# Designing an antibody Fv against HypA

The target was the hydrogenase maturation factor HypA from the Terrabacteria group: MHEVGLAEDLIAAALRRSAGRRVVRAKVHVGTRHRVDQASMEQAFAMVAQGTDLEGAALEMVVVPATSTCRACGTRIQAPDLVMSCTGCGGLDLTLSGGDELMLESIELAPSAQSRAS

The starting Fv, numbered sequentially along each chain, was: VH: QVQLQQSGPGLVKPSQTLSLTCGISGDSVSSSTSVWNWLRQSPSRGLEWLGRTYYRSSWSNDYAVSMKSRITINPDTSRNQFSLQLNSVTPEDTAVYYCARDDLENGGPPDQLADVWGRGTLVTVSS VL: QSVLTQPPSASGTPGQRVTISCSGSSSNIGSGGVNWYQQVPGKPPKLLIYYNDKRPSGVSDRFSGSKSGTSASLAISGLQSEDEADYYCEALDFRILDDVFGGGTKLTVL

Predicted structure:
């Protein structure tokens, strides 16, 4: 599944960063052009994380919209998908930017055993 | 405060093994939160990450894909140091070699590389 | 031969704003955070910007970073003579799981 491949990439990066420490939370950015919803991504993440230092980690997902800019009138349109025409002038000459993000922003590590006091 | 002291020969002949050592003061090589890195820097390739070692419940190593057939990084807990061995060197391995510590994992940025660096050791590979 | 592409040099006069670009691919800059390092000659690199636009403690707010698509930019405002150094971008490449670096930009303050 598409979501599983995205989760694999994010989890590989997170495991590289955690350096053998258990992860309790990961914050990621996912562009709308990947065409995934939060529930599907959370399920794929949990499935791929099984048996790794990310098992049971909470996923915080920031959804990043794409922007269409009309070259005729300069109108900018933020939408989950490519728009077909300018809402300002009706023109068809639009350029698309953003919305393709797949990014690990941060991880939170479980407290070190050495930090616990008796 | 943590300090890193590098040592090793500055001249190595082609096909031989490059060996460097990084001594640690102010931290332990077996710290459960530290990661110990080797990097190098040359005019032709710029800065390159070579690999790392760290201890959690056991020792782990990660090596750059391009280097993993030739590289070994070993911790030495009795001397509180870690070493780099790079086999079968060529003149393209001529570089300034750095050791570095990363200890910014608790809520910190996931991509931050090394907060403490050694001074660097120029290693020239020449016949 | 660096994985990330930077201009080899940049220059400006004191007080000006200078930008240094860094180009990568979807598997590195496009998918992860970008770090910037300052290296004064004879010294090891020092972290300047992490995760695209964040500054560590002790780094002046004259330094800022940004990212768009597979490109990143370091901006230095109010240029000072001590800013003369080499600047490197770095990102994690998700396909090979290695940190990759730009070739460096030598900044000259005129």
């Amino acid at each position: 599944m598409h979501e599983v491949g995205l989760a694999e990439d994010l989890i590989a990066a997170a495991l590289r960063r955690s350096a053998g420490r258990r992860v309790v939370r990961a914050k990621v950015h996912v562009g709308t052009r990947h065409r995934v919803d939060q529930a599907s991504m959370e399920q794929a993440f949990a499935m791929v994380a099984q048996g790794t230092d990310l098992e049971g980690a909470a996923l915080e997902m920031v959804v990043v919209p794409a922007t269409s800019t009309c070259r005729a009138c300069g109108t900018r349109i933020q939408a989950p998908d490519l728009v077909m025409s300018c809402t300002g002038c009706g023109g068809l000459d639009l350029t698309l930017s953003g919305g393709d993000e797949l990014m690990l922003e941060s991880i939170e590590l479980a407290p070190s055993a050495q930090s616990r006091a008796s | 405060q943590v300090q890193l002291q590098q040592s090793g020969p500055g001249l190595v002949k082609p096909s031989q093994t490059l060996s460097l050592t990084c001594g640690i003061s102010g931290d332990s090589v077996s710290s459960s939160t530290s990661v110990w890195n080797w990097l190098r820097q040359s005019p032709s390739r710029g800065l390159e990450w070579l690999g790392r070692t760290y201890y959690r419940s056991s020792w782990s190593n990660d090596y750059a894909v391009s280097m993993k057939s030739r590289i070994t990084i070993n911790p030495d807990t009795s001397r509180n140091q870690f070493s780099l061995q790079l086999n079968s060197v060529t003149p393209e391995d001529t570089a300034v070699y750095y050791c570095a510590r990363d200890d910014l994992e608790n809520g910190g940025p996931p991509d931050q590389l090394a907060d403490v660096w050694g001074r660097g050791t120029l290693v020239t590979v020449s016949s | 031969q660096s994985v990330l592409t930077q201009p080899p040099s940049a220059s400006g006069t004191p007080g000006q704003r200078v930008t240094i670009s860094c180009s990568g691919s979807s598997s590195n800059i496009g998918s992860g955070g970008v770090n910037w390092y300052q290296q004064v000659p004879g010294k090891p690199p020092k972290l300047l910007i992490y995760y695209n636009d964040k500054r560590p403690s002790g780094v002046s707010d004259r330094f800022s970073g940004s990212k768009s698509g597979t490109s990143a930019s370091l901006a230095i405002s109010g240029l000072q003579s001590e800013d003369e150094a080499d600047y490197y971008c770095e990102a994690l490449d998700f396909r090979i799981l290695d940190d990759v670096f730009g070739g460096g930009t030598k900044l000259t303050v005129l």

Every structure and outcome here was a computed prediction, not a laboratory measurement.

## Heavy-chain CDR-H1 and other loops around the site

The first mutant combined heavy-chain T33P in CDR-H1 with light-chain L97G in CDR-L3, and by the model's reckoning it bound more weakly than the starting design. Heavy-chain Thr33 had only grazed target Arg21 and Ser112, while light-chain Leu97 had rested against Ala12 in a target helix. Proline restricts a backbone and glycine leaves no side chain for packing, so either could have hurt, but the mutant could not be placed reliably. The starting design remained the running best.

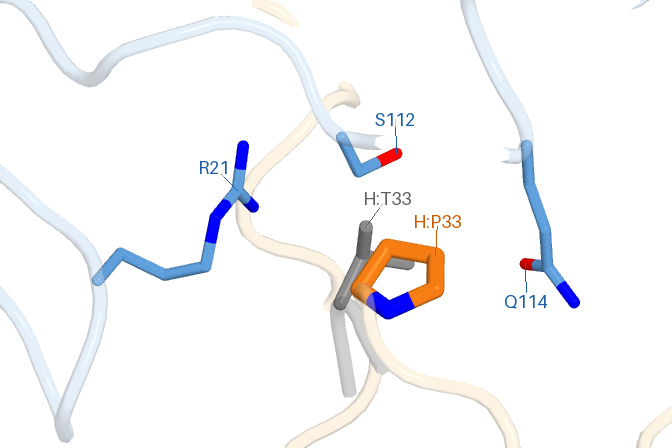
Heavy-chain T33P near target Arg21, Ser112 and Gln114, with the old side chain in gray, the new one in orange and target residues in blue. These views use one predicted model apiece and draw its polar contacts as dashes; a bond that most other predictions lack is treated as absent in the text.

With heavy-chain T33N and N106E, predicted binding held about steady. Heavy-chain Asn33 formed hydrogen bonds to target Arg21 and Ser112. In CDR-H3, however, Glu106 lost the hydrogen bond that asparagine had made to target Arg21 and found no lasting partner, despite its complementary charge. Gain and loss may have cancelled, and neither substitution was kept.

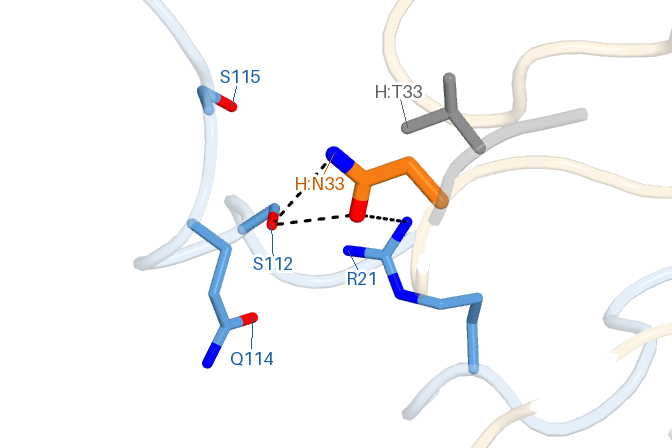
Heavy-chain T33N beside target Arg21, Ser112, Gln114 and Ser115.

For heavy-chain S32D, the computed verdict was stronger binding. Ser32 in CDR-H1 had hydrogen-bonded to target Ser112 and Gln114. Aspartate kept the Ser112 bond, packed against both residues and bonded to the backbone of target Ala113 and Gln114, while its own backbone also engaged Gln114. A carboxylate suits the exposed backbone amides at the start of a helix, which probably explained the gain. Light-chain Tyr51 also acquired a bond to the backbone of target Leu104. This mutant became the running best.

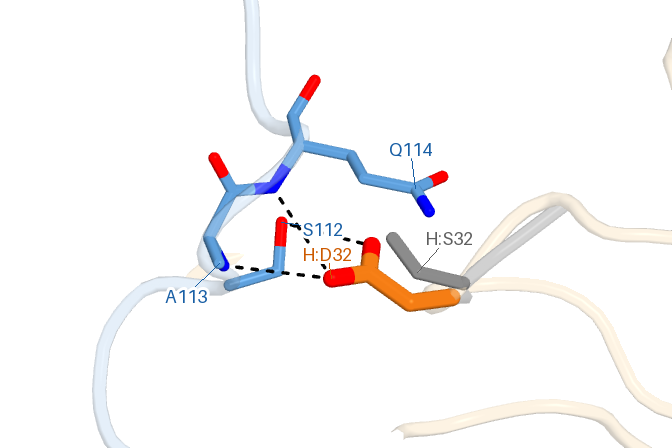
Heavy-chain S32D beside target Ser112, Ala113 and Gln114.

The binder was next altered by heavy-chain R56P and light-chain G30N, which left its modelled grip much as it was. Arg56 in CDR-H2 had bonded to the backbone of target Ala19 and lain against Gly20 and Arg21 in the same loop; proline retained only the Gly20 contact. In CDR-L1, position 30 went from brushing target Leu102 and Met103 to brushing Asp100. Elsewhere, heavy-chain Asp32 gained contact with target Arg21 but lost its bond to the Gln114 backbone, among other exchanges that may have balanced out. The running best was unchanged.

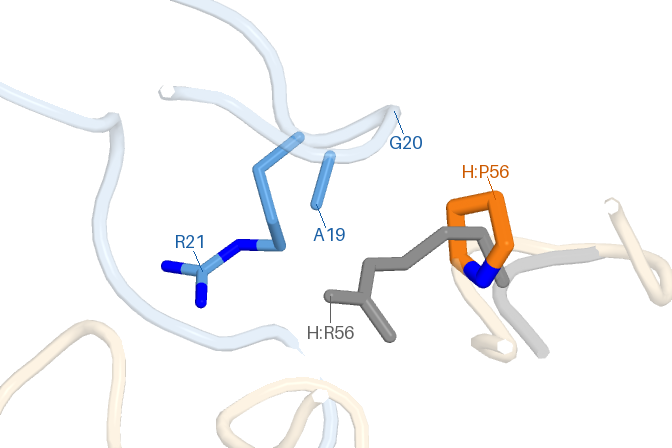
Heavy-chain R56P beside target Ala19, Gly20 and Arg21.

## The target's strands and the helix beside CDR-L3

The mutant carrying heavy-chain P109L and light-chain S31G looked, in prediction, like a better binder than the running best. Pro109 in CDR-H3 had made no consistent contact, whereas leucine reached target Ser106 and Ile107, plausibly burying nonpolar strand surface. In CDR-L1, Gly31 gave up serine's bond to the backbone of target Leu102 but kept the main-chain hydrogen bond with target Leu104. Heavy-chain Pro110 no longer rested on target Arg17. Both substitutions were carried forward, their separate contributions unknown.

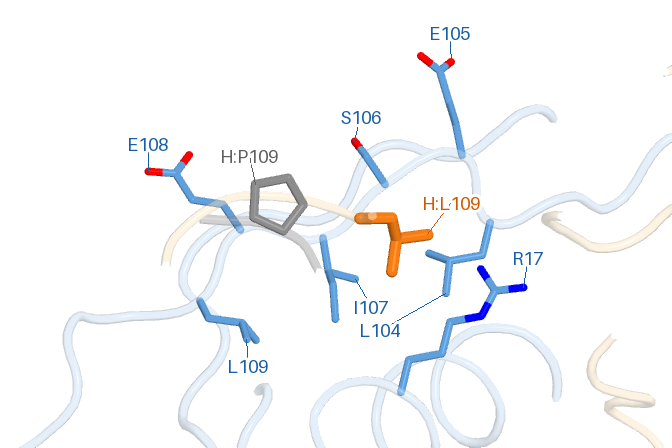
Heavy-chain P109L with target Arg17 and Leu104 through Leu109.

Light-chain F94R and L97W gave, by the model's reckoning, a weaker binder than the running best. Light-chain Phe94 had lain against target Asp9, but arginine merely skimmed target Leu102. At light-chain position 97, tryptophan contacted target Asp9 and Ala13 instead of Ala12, keeping the bond from its backbone to target Arg16. The binder shifted, perhaps to accommodate the larger ring. Despite new contacts elsewhere, heavy-chain Leu109 left target Ile107 and light-chain Gly31 lost its pairing with target Leu104. The mutant was set aside.

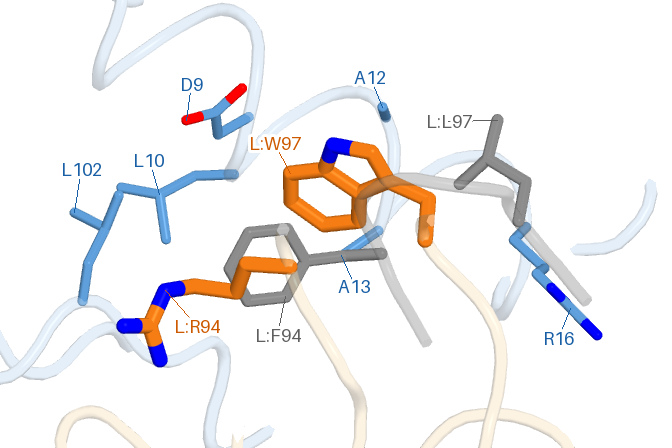
Light-chain F94R and L97W near target Asp9, Ala12, Ala13, Arg16 and Leu102.

With light-chain F94I alone, expected binding stayed about level. Isoleucine sat against target Ala13, where phenylalanine had contacted Asp9, suggesting that this helix face did not require an aromatic ring. Heavy-chain Ser31 gained a hydrogen bond to target Gln114 as heavy-chain Asp32 lost its bond to target Ser112. The substitution was not retained.

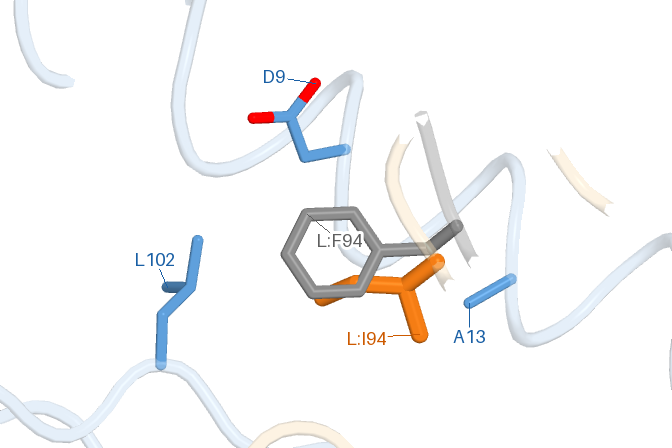
Light-chain F94I near target Asp9, Ala13 and Leu102.

## The heavy-chain loops around target Ala19 and Gln114

For heavy-chain S30T and E105S, the predicted verdict was a more stable complex. Ser30 in CDR-H1 had scarcely reached target Gln114, whereas Thr30 hydrogen-bonded to it through its own backbone, so the branched side chain may have helped position the loop. In CDR-H3, position 105 exchanged a faint contact with target Leu109 for one with target Arg21. Neither substitution could be credited alone, and both entered the running best.

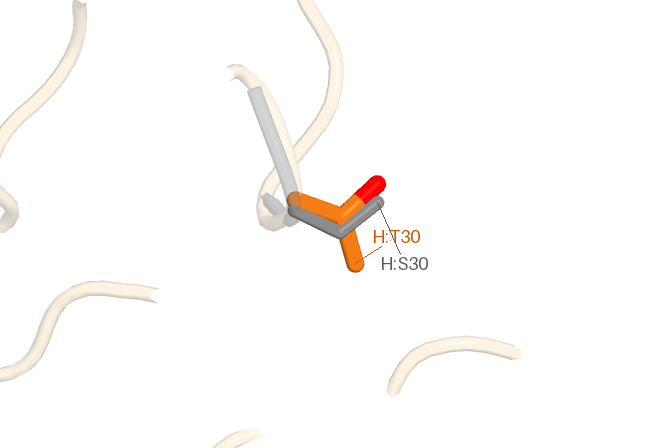
Heavy-chain S30T, with no target residue near enough to be drawn.

Heavy-chain Y54Q and P110R then altered the binder, and its computed grip loosened greatly. Tyr54 in CDR-H2 had covered target Ala19, and Pro110 in CDR-H3 had fitted against target Ser106 and Ile107. Flexible polar side chains probably replaced these rings poorly, although no dependable structure emerged to show it. Both substitutions were discarded.

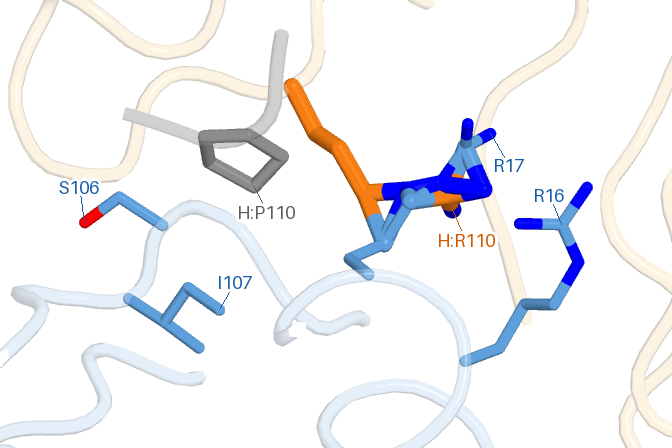
Heavy-chain P110R near target Arg16, Arg17, Ser106 and Ile107.

The heavy-chain D32N and Y54Q mutant looked like a far worse binder in the model and was dropped. Its placement was too uncertain to assign contacts. Asparagine removed the charge facing the backbone of target Ala113 and Gln114, and glutamine again removed the ring over target Ala19. Y54Q was common to both large losses, which cast suspicion on it without isolating it.

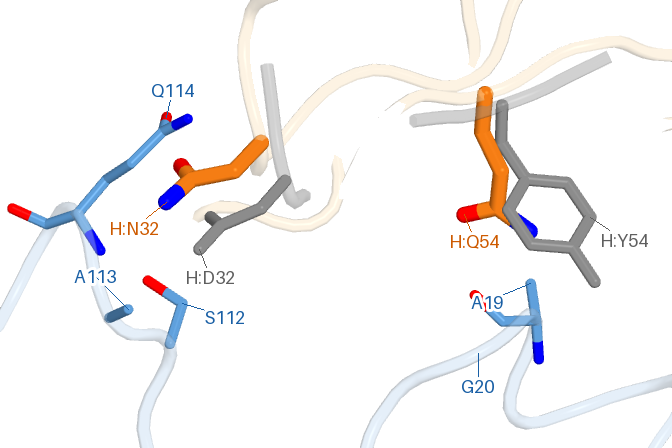
Heavy-chain D32N and Y54Q laid onto the earlier design's pose, with target Ala19, Gly20, Ser112, Ala113 and Gln114.

## Helix packing and backbone hydrogen bonds

Light-chain F94H made, by the model's reckoning, about as good a binder as the running best. Phenylalanine had contacted target Asp9 and Ala13 in this background, and histidine kept only Ala13. Gains elsewhere, including a bond from heavy-chain Gln112 to the backbone of target Arg17, may have compensated. The running best kept its phenylalanine.

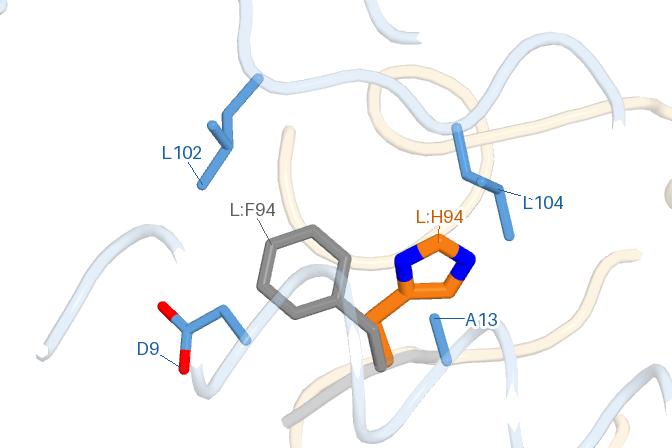
Light-chain F94H near target Asp9, Ala13, Leu102 and Leu104.

With the reversions heavy-chain D32S and light-chain G31S, predicted binding weakened. Heavy-chain Ser32 lost aspartate's network with target Ser112, Ala113 and Gln114 and only grazed target Arg21. Light-chain Ser31 regained its bond to the backbone of target Leu102, and main-chain pairing with target Leu109 slipped from heavy-chain Gly107 to Gly108. Since S32D had helped on its own, losing aspartate was the likelier cause. Neither reversion was kept.

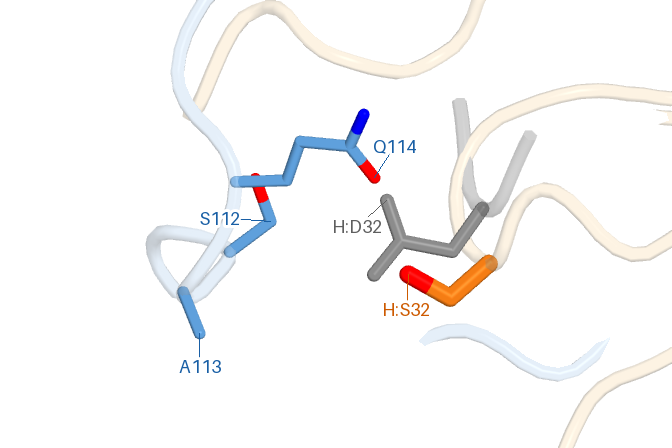
Heavy-chain D32S beside target Ser112, Ala113 and Gln114.

For heavy-chain L104D with light-chain F94I, the modelled verdict was weaker binding, and the pair was rejected. The backbone of Leu104 in CDR-H3 had bonded to target Arg21, whereas aspartate only brushed target Ser18, Arg21 and Leu109. Heavy-chain Gly107 also lost its pairing with target Leu109. Light-chain Ile94 again contacted target Ala13 without Asp9. Because F94I had been neutral earlier, the aspartate was the likelier culprit, perhaps by rearranging CDR-H3.

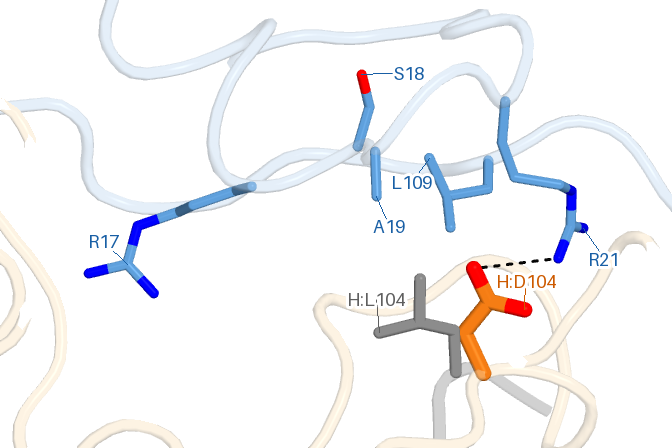
Heavy-chain L104D near target Arg17, Ser18, Ala19, Arg21 and Leu109.

## Contacts at target Arg16, Gln114 and Arg21

Altering the binder by heavy-chain R52W and light-chain L92V sharply loosened its predicted grip. Arg52 in CDR-H2 had lain against target Arg16 and bonded to its backbone despite their like charges. Leu92 in CDR-L3 had nestled against target Ala13, Arg16 and Arg17. No trustworthy complex resulted, so crowding by tryptophan and a gap left by the shorter valine remained only possible explanations. The running best stood.

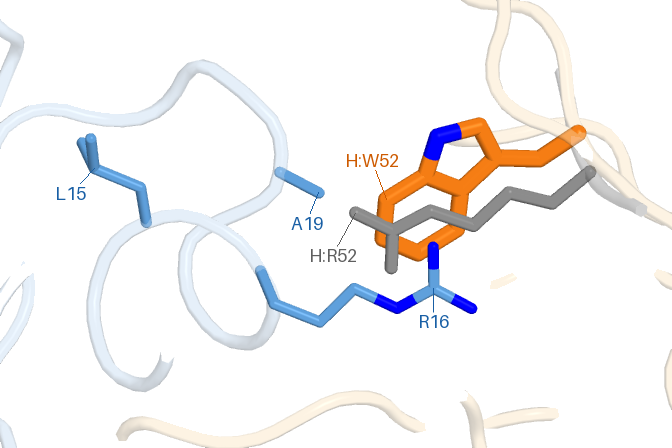
Heavy-chain R52W near target Leu15, Arg16 and Ala19.

The heavy-chain T30S and D32S mutant looked, computationally, like a far worse binder and was not kept. Heavy-chain Ser30 lost the backbone bond to target Gln114, and heavy-chain Ser32 traded aspartate's network for glancing contacts with target Arg21 and Ser112. Heavy-chain Gly107 again lost target Leu109. The drop exceeded that of the other D32S mutant, hinting that threonine contributed, though those mutants also differed at light-chain position 31.

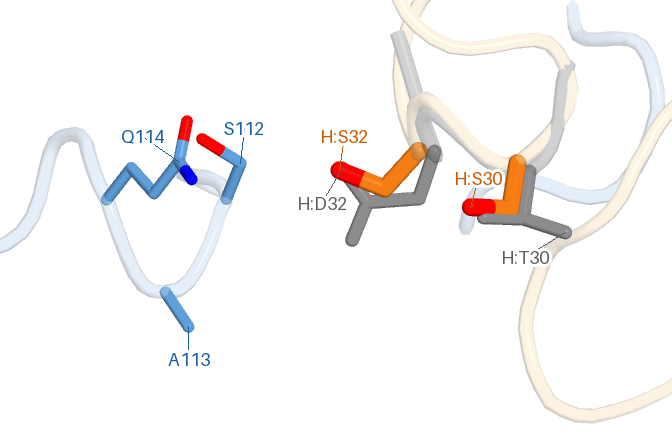
Heavy-chain T30S and D32S with target Ser112, Ala113 and Gln114.

With heavy-chain L104P, computed binding weakened, and leucine was retained. The backbone bond to target Arg21 gave way to a slight touch. Hydrogen bonds from heavy-chain Gly107 to target Leu109 and from heavy-chain Asp32 to target Ser112 also disappeared. Proline and aspartate, though chemically very different, accompanied similar losses, suggesting that leucine supported the shape of CDR-H3.

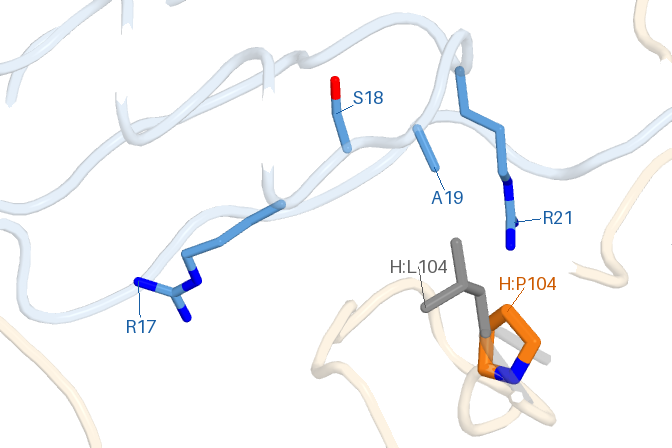
Heavy-chain L104P near target Arg17, Ser18, Ala19 and Arg21.

## The whole interface

The overall best design carried heavy-chain S30T, S32D, E105S and P109L with light-chain S31G. It had a confidently modelled interface and was predicted to bind far better than the starting Fv.

Its sequence was: VH: QVQLQQSGPGLVKPSQTLSLTCGISGDSVTSDTSVWNWLRQSPSRGLEWLGRTYYRSSWSNDYAVSMKSRITINPDTSRNQFSLQLNSVTPEDTAVYYCARDDLSNGGLPDQLADVWGRGTLVTVSS VL: QSVLTQPPSASGTPGQRVTISCSGSSSNIGGGGVNWYQQVPGKPPKLLIYYNDKRPSGVSDRFSGSKSGTSASLAISGLQSEDEADYYCEALDFRILDDVFGGGTKLTVL

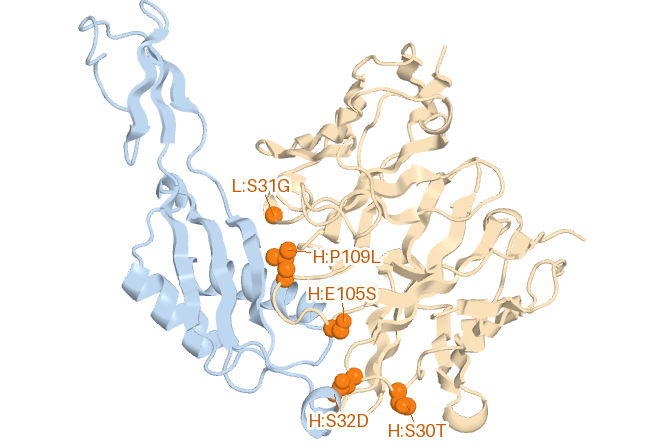
The final complex, with HypA in pale blue, the Fv in pale orange and side chains that differ from the start as orange spheres.

The predictions most clearly favored aspartate at heavy-chain position 32, facing target Ser112 through Gln114, with heavy-chain Thr30 a probable helper. Along the target's strands, they favored nonpolar packing by heavy-chain Leu109 and Pro110, hydrogen bonding by light-chain Tyr51, and main-chain pairing of heavy-chain Gly107 with target Leu109 and light-chain Gly31 with target Leu104.

The favored design surrounded target Arg16 with heavy-chain Trp49 and Arg52, light-chain Leu92 and Leu97, and a salt bridge from light-chain Asp99. It held the target's Ala19 to Arg21 loop with heavy-chain Tyr54, Arg56 and Leu104. Light-chain position 94 was tolerant, accepting phenylalanine, isoleucine or histidine.

The predictions argued against removing heavy-chain Asp32 or placing proline or aspartate at heavy-chain position 104. On evidence from paired substitutions only, they also discouraged polar replacements for heavy-chain Tyr54 and Pro110, tryptophan for heavy-chain Arg52, arginine for light-chain Phe94, and size changes at light-chain Leu92 and Leu97.